Editing a minibinder against a Leptospira anti-anti-sigma factor

The target is an anti-anti-sigma factor from an unclassified Leptospira, or possibly one domain of it.

Target sequence: MLVEFIQENDHLLISIMDDIMMDNSREFYIEFERIFVDERVSVKTLSLNFGEVRFMDSSGIGAIIKCTNKVKEEGINIIVFNLNKTLYSVFRLSGLQNILETLELDTFRERFPEFKPYLSKYND

Starting binder sequence: SDFLFSTFERIKEEVMRSAKNSAEAVRMFAEKVRAVEELSEAEKKWAIDLFKEIIKYFGGELDANN

Predicted starting complex, target first:
Amino acid sequence: MLVEFIQENDHLLISIMDDIMMDNSREFYIEFERIFVDERVSVKTLSLNFGEVRFMDSSGIGAIIKCTNKVKEEGINIIVFNLNKTLYSVFRLSGLQNILETLELDTFRERFPEFKPYLSKYND
Amino acid sequence: SDFLFSTFERIKEEVMRSAKNSAEAVRMFAEKVRAVEELSEAEKKWAIDLFKEIIKYFGGELDANN
Repeated sequence: MLVEFIQENDHLLISIMDDIMMDNSREFYIEFERIFVDERVSVKTLSLNFGEVRFMDSSGIGAIIKCTNKVKEEGINIIVFNLNKTLYSVFRLSGLQNILETLELDTFRERFPEFKPYLSKYND
Repeated sequence: SDFLFSTFERIKEEVMRSAKNSAEAVRMFAEKVRAVEELSEAEKKWAIDLFKEIIKYFGGELDANN
């Protein structure tokens, strides 16, 4: 599984569990879309946790753009967080920070304390 | 690396300011990146591939102006 998810209230947290590259970007897109097929997903905010992602190629960036564009079309706010230094730079270069809110892990945890139990692996 | 990313950003700005359409933007970006001797062939390929992907999703504004 490339994604795991948990919902608290109207806020969906999707954790990306591996790098997104040419060889798995289609699988990532399909798994991401399946989360929103089920009518039980009634969401105002989507947060994407990149804590397990070390790098992405151009196919990975394309998959993220495609997925987030569809979510934005439904009026859902999107937050990205837990990017490493390299990924943060790639997001900036790609222009994604102009359309997606980007937070540091600590800022995310302060703003949304309801997700702290699911983010404890990053507490070192 | 800081040099790769700053070079990418500089060239992207130049290209997006002057290109008439997406096809021209990709050609210009590739030409300018290939001219940077300090980048390895792997770095050049990475930059060009990423720019192509960016233009695929965000190049519509350039095309609409032409």

Every structure and outcome here is a computed prediction, and none has been tested by experiment.

Mutant 1. Should the binder with E9D bind the target worse than the starting design, our first reference? Result: No, it is predicted to bind about the same. E9, on the binder's first helix, forms a salt bridge with target R92. D9 keeps that bridge and also rests against target L93. Aspartate is shorter than glutamate but carries the same charge, and either seems able to reach the arginine. The reference keeps E9.

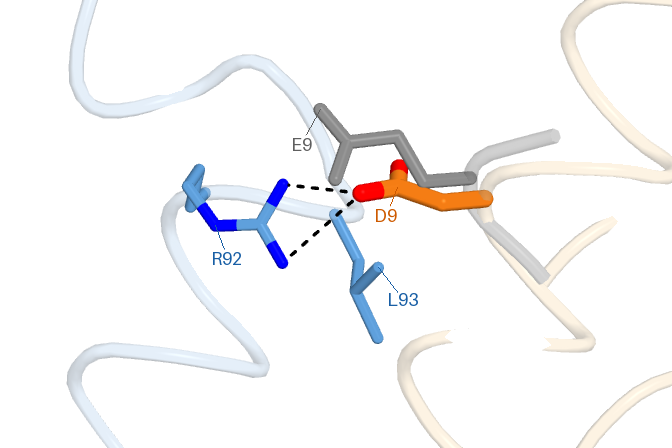
E9D beside target R92 and L93, with the old side chain in gray, the new one in orange and the target's residues in blue. Dashes in these pictures mark polar contacts in a single prediction; the description keeps to bonds found in a majority of the models.

Mutant 2. Will W46L let the binder engage the target more strongly? Result: No, predicted binding is far weaker. W46 sits on the binder's third helix and lies against target V90. With leucine there, the binder has no reliable placement on the target. Leucine is still hydrophobic, so the likely loss is the breadth and reach of the tryptophan ring. W46 stays.

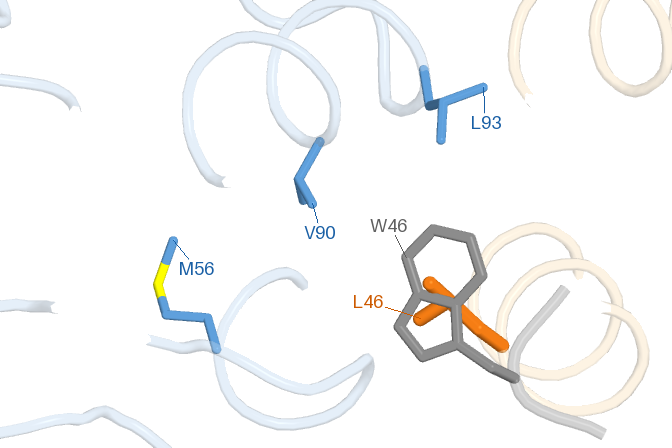
W46L with target M56, V90 and L93.

Mutant 3. Is S1L bad news for binding? Result: No, good news: predicted binding rises. Serine at the binder's N-terminus makes no lasting contact, whereas L1 leans on target T86, plausibly covering surface that a small polar residue leaves bare. Binder F5 also gains contact with target T86 and V90, and binder W46 adds a hydrogen bond to the backbone of target M56, although binder Y57 loses touch with target G62. The S1L mutant becomes the reference.

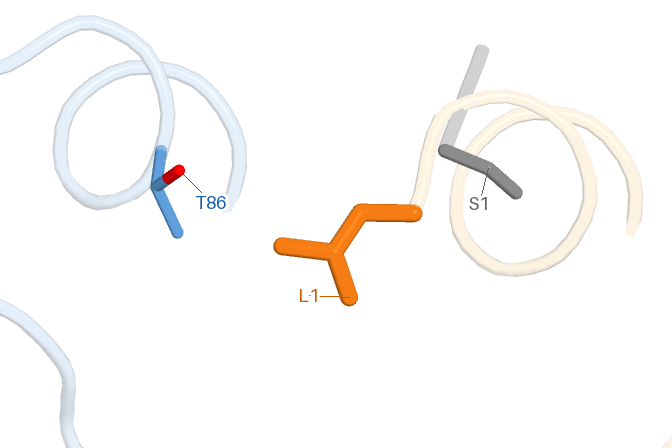
S1L next to target T86.

Mutant 4. Should the D49G mutant bind worse than the reference? Result: Yes, far worse in the prediction. D49, on the binder's third helix, only grazes target S58, and so does G49, so the contacts don't explain the drop. One possibility is that glycine, with its flexible backbone, loosens a helix that carries much of the interface. D49 stays.

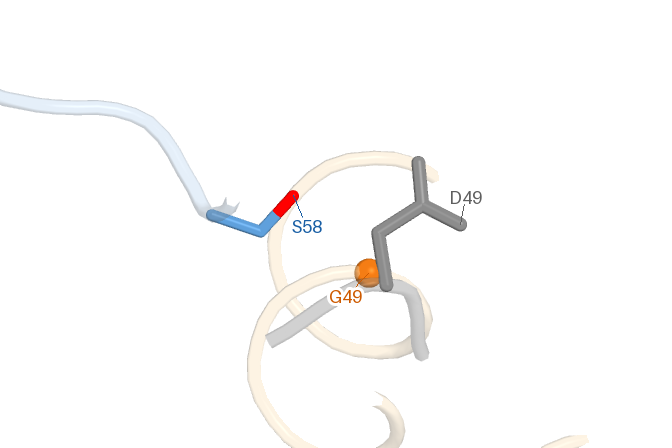
D49G near target S58.

Mutant 5. Will S18K give the binder a stronger hold on the target? Result: Yes, the modelled hold is stronger. Position 18 lies toward the end of the binder's first helix, and neither serine nor lysine touches the target consistently. The contacts offer no explanation. Lysine generally suits a helix better than serine does, so the benefit may lie in the binder's own fold. The reference now carries S1L and S18K.

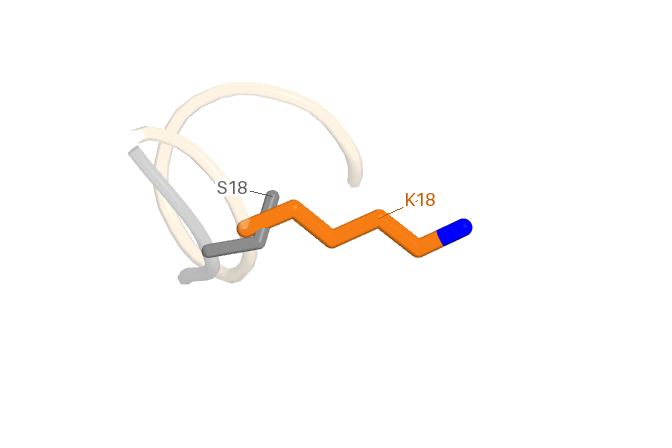
S18K, with no target residue close enough to be drawn.

Mutant 6. With K18 in place, is D49G bad news for binding? Result: Yes, predicted binding suffers badly. Once again, both aspartate and glycine merely brush target S58. Binder Y57 even regains its contact with target G62, to no avail. A large drop on both backgrounds fits the idea that glycine unsettles the third helix, and shows that a residue can matter while hardly touching the target. The edit is dropped.

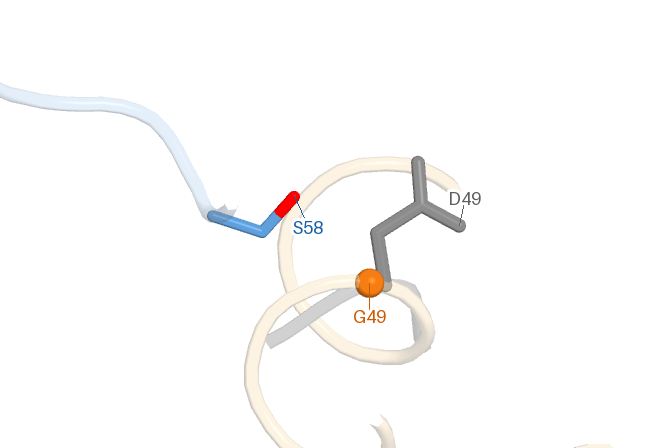
D49G and the nearby target residue S58.

Mutant 7. Should a mutant combining F8L, L50Y and I54H bind worse than the reference? Result: Yes, it is expected to bind far worse. In the reference, F8 on the binder's first helix meets target L93, while L50 and I54 on the third helix meet target I61 and S94, respectively. The mutant finds no convincing binding position. It shrinks one hydrophobic side chain and swaps the others for rings with polar groups, and any of these changes could spoil the fit. None is kept.

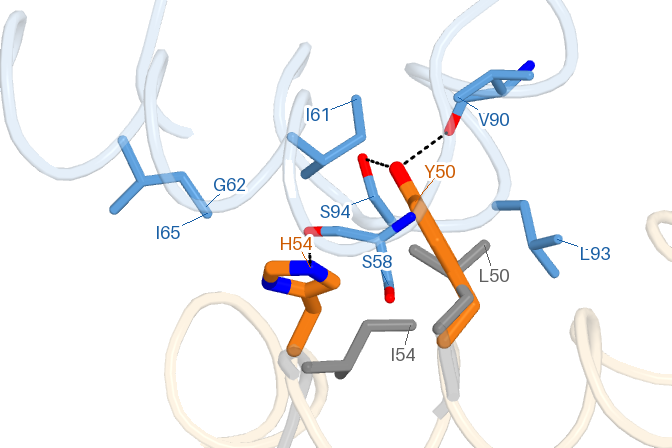
L50Y and I54H among target S58, I61, G62, I65, V90, L93 and S94.

Mutant 8. Will W46Y, E53W and I54K together let the binder engage more strongly? Result: No, less strongly, according to the prediction. Like W46, binder Y46 contacts target F55 and D57 and hydrogen-bonds to the M56 backbone, but it trades V90 for S58. Binder E53 lies against target S58 and G62; W53 hydrogen-bonds to the S58 backbone and spreads over G62, I65 and K66. Binder K54 touches target S94, as I54 does. Elsewhere, binder D49 gains a hydrogen bond to target S58 and binder L50 reaches target S94, while binder E9 slips off target L93. Losing the V90 contact or putting a charge at position 54 may outweigh the additions, but the edits can't be judged separately. The reference is unchanged.

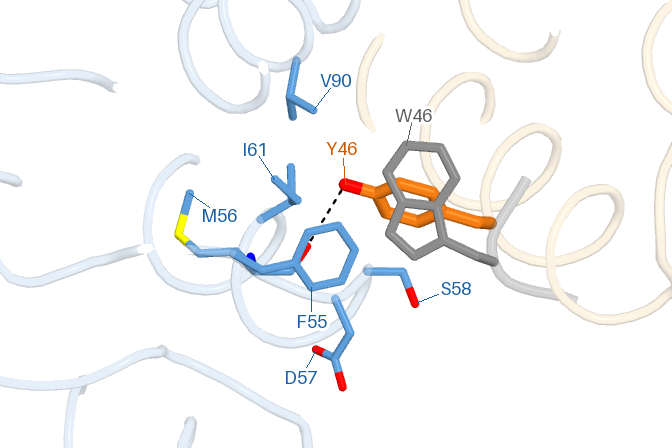
W46Y with target F55, M56, D57, S58, I61 and V90.

Mutant 9. Is L50D bad news for binding? Result: Yes, computed binding falls sharply. Binder L50 sits against target I61, a pairing of two hydrophobic side chains. With D50, the binder has no dependable pose. Aspartate probably fails on both shape and chemistry, since it offers less nonpolar surface and would have to shed water from its charge to sit beside an isoleucine. L50 stays.

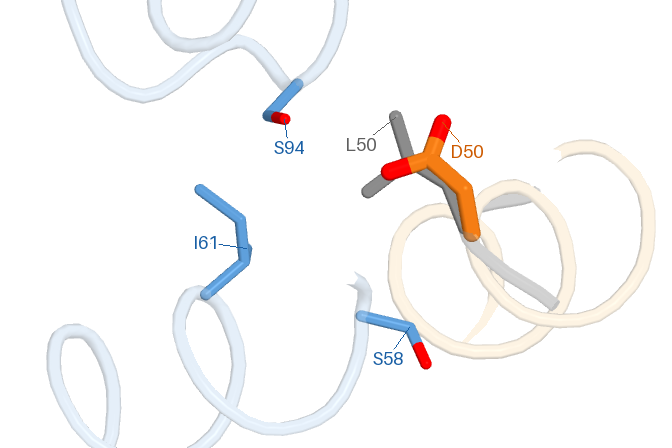
L50D, laid onto the earlier design's pose, with target S58, I61 and S94.

Mutant 10. Should L1T, F5S and F8Q leave the binder worse off than the reference? Result: Yes, predicted binding is much worse. Binder T1 gives up the contact that L1 makes with target T86. Binder F5 covers target T86, S89, V90 and L93, whereas S5 only skims S89, R92 and L93. Binder Q8 still meets target L93, as F8 does. Farther off, binder W46 loses target F55 and its hydrogen bond to M56, and binder E53 loses target G62, which binder Y57 picks up. Making this end of the binder polar appears to loosen the wider interface, though no one edit can be blamed. All are discarded.

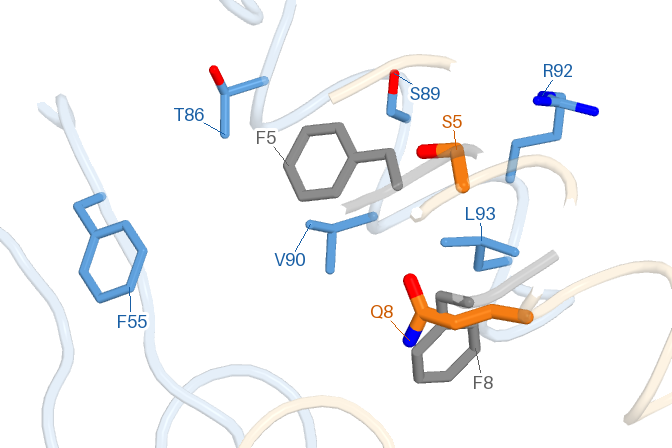
F5S and F8Q facing target F55, T86, S89, V90, R92 and L93.

Mutant 11. Will K12L, L50H and F58W strengthen the binder's grip? Result: No, the expected grip is far weaker. In the reference, binder K12 just brushes target L93, binder L50 meets target I61, and binder F58, on the third helix, rests on target I65 and I99. The mutant cannot be placed with confidence. Histidine brings polarity to a hydrophobic contact and tryptophan may crowd the space that F58 fills, but the cause isn't isolated. The reference stands.

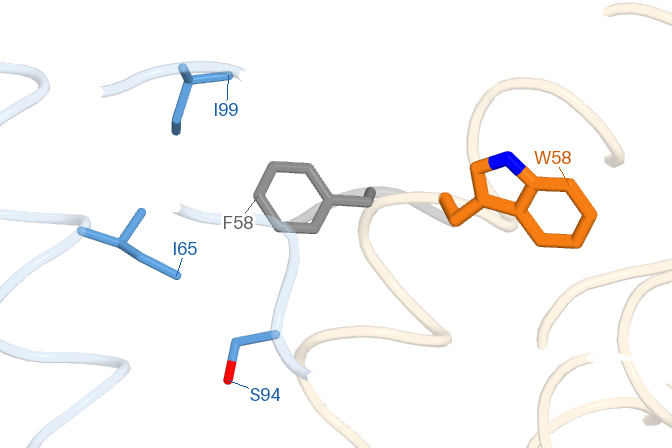
F58W, laid onto the earlier design's pose, with target I65, S94 and I99.

Mutant 12. Is F5K bad news for binding? Result: Yes, modelled binding suffers heavily. The ring of binder F5 lies across target T86, S89, V90 and L93, an uncharged and partly hydrophobic stretch of helix. With lysine, no trustworthy pose emerges. A flexible, charged chain is presumably a poor substitute for a flat nonpolar face here. F5 stays.

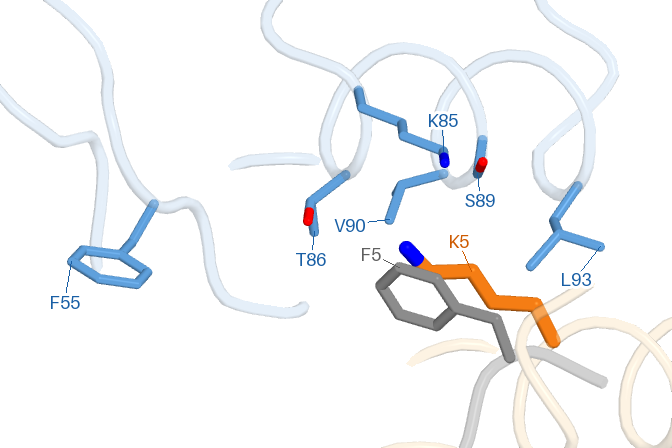
F5K with target F55, K85, T86, S89, V90 and L93.

Mutant 13. Should the mutant with L1Y, K12G and F58Y bind worse than the reference? Result: Yes, it is predicted to bind far worse. The edits alter the binder's contacts with target T86 (from L1), L93 (lightly, from K12), and I65 and I99 (from F58), and the mutant's position on the target is uncertain. Glycine could weaken the first helix, Y58 could push a hydroxyl among isoleucines, or Y1 could fit less well than leucine. This mutant can't tell those apart, and it is set aside.

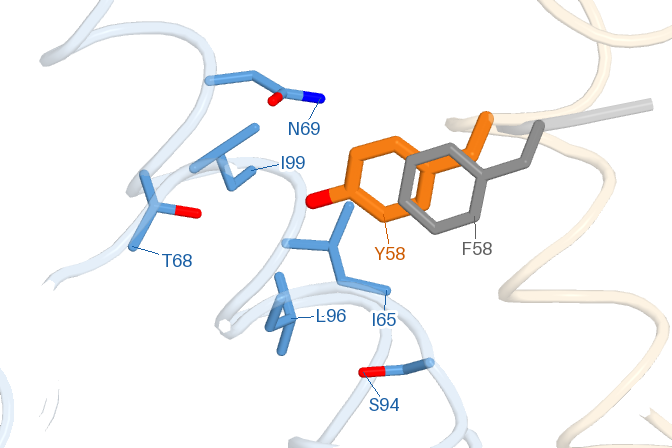
F58Y with target I65, T68, N69, S94, L96 and I99.

Mutant 14. Will F8L, E9A and L50Q let the binder engage more strongly? Result: No, far less strongly in the prediction. In the reference, binder F8 and E9 both touch target L93, E9 pairs with target R92, and binder L50 meets target I61. The mutant has no well-defined pose. Alanine cannot form the salt bridge, and glutamine puts a polar amide where leucine was, in keeping with the earlier polar replacements at position 50. The blame may be shared, and none of the edits goes forward.

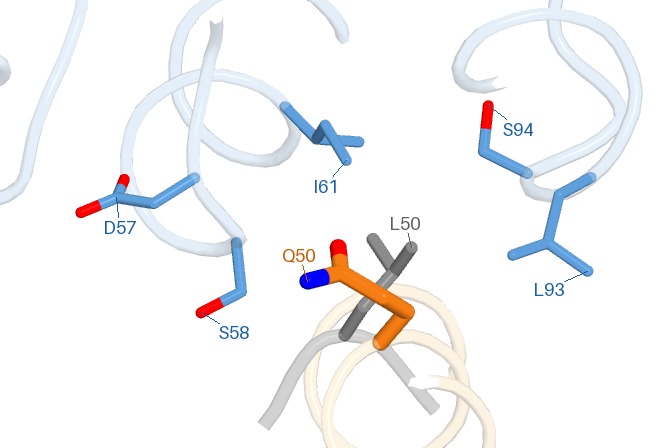
L50Q beside target D57, S58, I61, L93 and S94.

Mutant 15. Are E13N, A30E and E53V bad news for binding? Result: No, good news: predicted binding improves. Positions 13 and 30, on the binder's first and second helices, make no steady contact with the target before or after. Binder E53 touches target S58 and G62, while V53 touches only S58. Removing a charge from the interface may help, but the contacts show no obvious gain, and the remote edits could equally be responsible. All three join S1L and S18K in the reference.

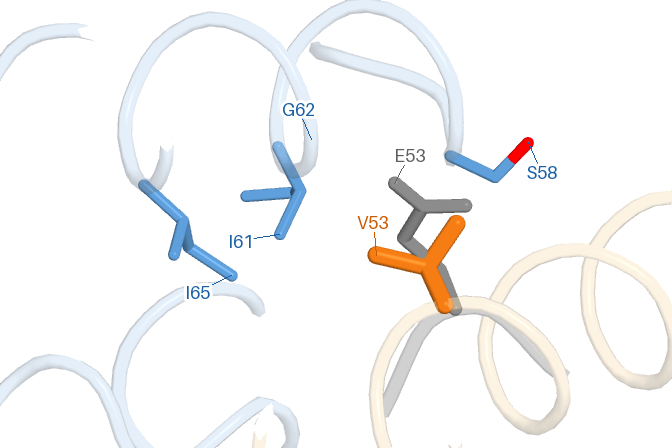
E53V with target S58, I61, G62 and I65.

Mutant 16. Should F5D, D49Q and L50T make this new reference bind worse? Result: Yes, computed binding is far worse. Before the edits, binder F5 spans target T86, S89, V90 and L93, binder D49 grazes target S58, and binder L50 lies against target S58 and I61. Afterward there is no reliable pose to inspect. Smaller, more polar side chains at positions 5 and 50 are the likely culprits, given the earlier single edits there, so we learn little about Q49. The edits are dropped.

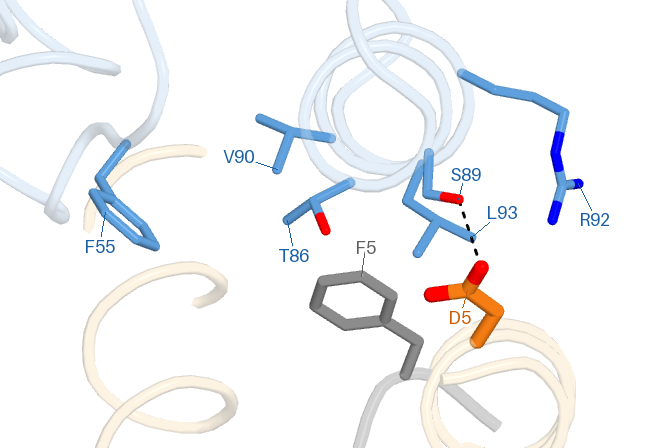
F5D facing target F55, T86, S89, V90, R92 and L93.

Mutant 17. Will F5I let the binder hold the target more strongly? Result: No, the predicted hold is weaker. Binder I5 keeps the contacts with target S89 and L93 but lets go of T86 and V90. The drop is milder than with lysine, which suggests that nonpolar character does part of the job. The rest seems to depend on the ring's reach, which a compact, branched side chain lacks. F5 stays.

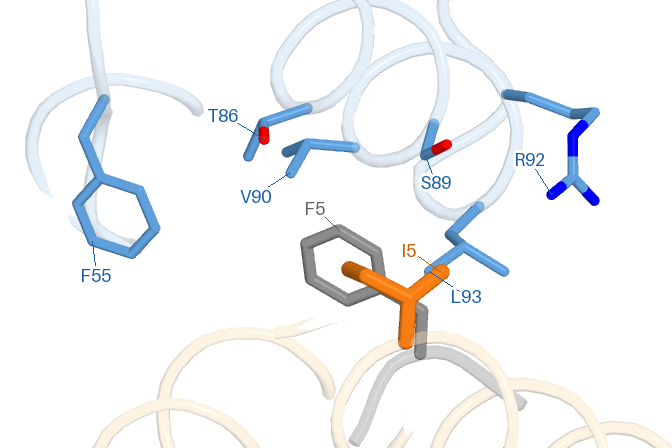
F5I with target F55, T86, S89, V90, R92 and L93.

Mutant 18. Are F8Y, L50F and F58L bad news for binding? Result: Yes, expected binding drops steeply. Binder Y8 keeps F8's contact with target L93. Binder F50 retains target I61, leaves S58 and extends to V90, L93 and S94. Binder L58 holds target I65 but no longer reaches I99. Meanwhile, binder W46 loses target D57, V90 and its hydrogen bond to M56. The larger F50 may be displacing W46 from V90, although the other edits could contribute too. The reference is unchanged.

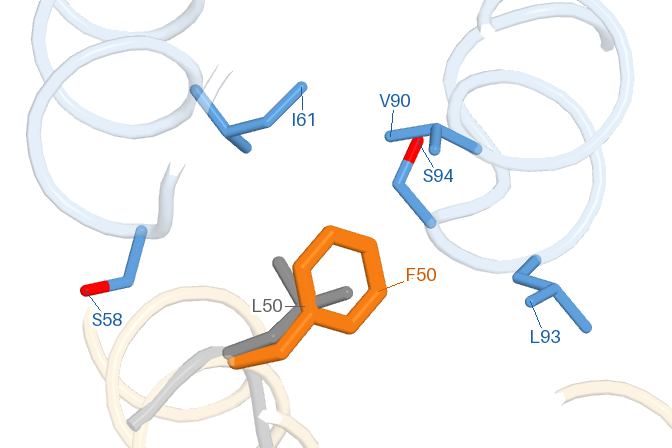
L50F among target S58, I61, V90, L93 and S94.

Mutant 19. Should the F5W mutant bind worse than the reference? Result: Yes, far worse in the prediction. Binder W5 keeps F5's contacts with target S89, V90 and L93 but misses T86. Binder W46 loses target D57 and its hydrogen bond to M56, and binder F58 loses target I99, while binder Y57 gains target G62. The bulkier ring probably shifts how the whole binder sits, so size seems to matter here as well as aromatic character. F5 stays.

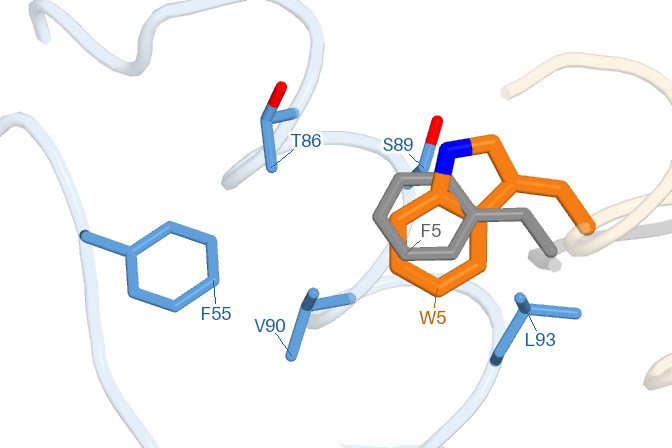
F5W with target F55, T86, S89, V90 and L93.

The best design overall is mutant 15, which carries S1L, E13N, S18K, A30E and E53V. It is predicted to bind far better than the starting design, and its interface is modelled with confidence.

Final binder sequence: LDFLFSTFERIKNEVMRKAKNSAEAVRMFEEKVRAVEELSEAEKKWAIDLFKVIIKYFGGELDANN

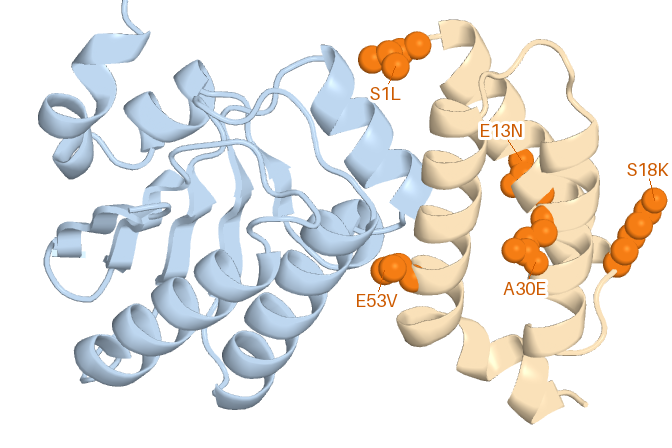
The whole final complex, with the target in pale blue, the binder in pale orange and the side chains that differ from the start as orange spheres.

What does this target want from a binder? The predictions favor closely fitted hydrophobic side chains on the binder's first and third helices. The clearest preferences are phenylalanine at position 5, across target T86, S89, V90 and L93; tryptophan at 46, against target F55, D57 and V90 and hydrogen-bonded to the M56 backbone; and leucine at 50, against target S58 and I61. Leucine at position 1 extends the interface at target T86, and either glutamate or aspartate at 9 can pair with target R92.

Binder F8 on target L93, I54 on target S94, and F58 on target I65 and I99 also look worth keeping, though they were changed only in combination. Binder Y57 on target I65 was never varied. Valine at 53 and lysine at 18 belong to the favored design, but valine's own contribution is unknown, and lysine's is not explained by any target contact.

The predictions disfavor charged or polar residues at binder positions 5 and 50, a smaller or larger hydrophobic substitute for F5, leucine in place of W46, and glycine at 49. They also counsel caution with extra bulk, since the designs in which a larger ring reached new target residues lost contacts elsewhere and were predicted to bind worse.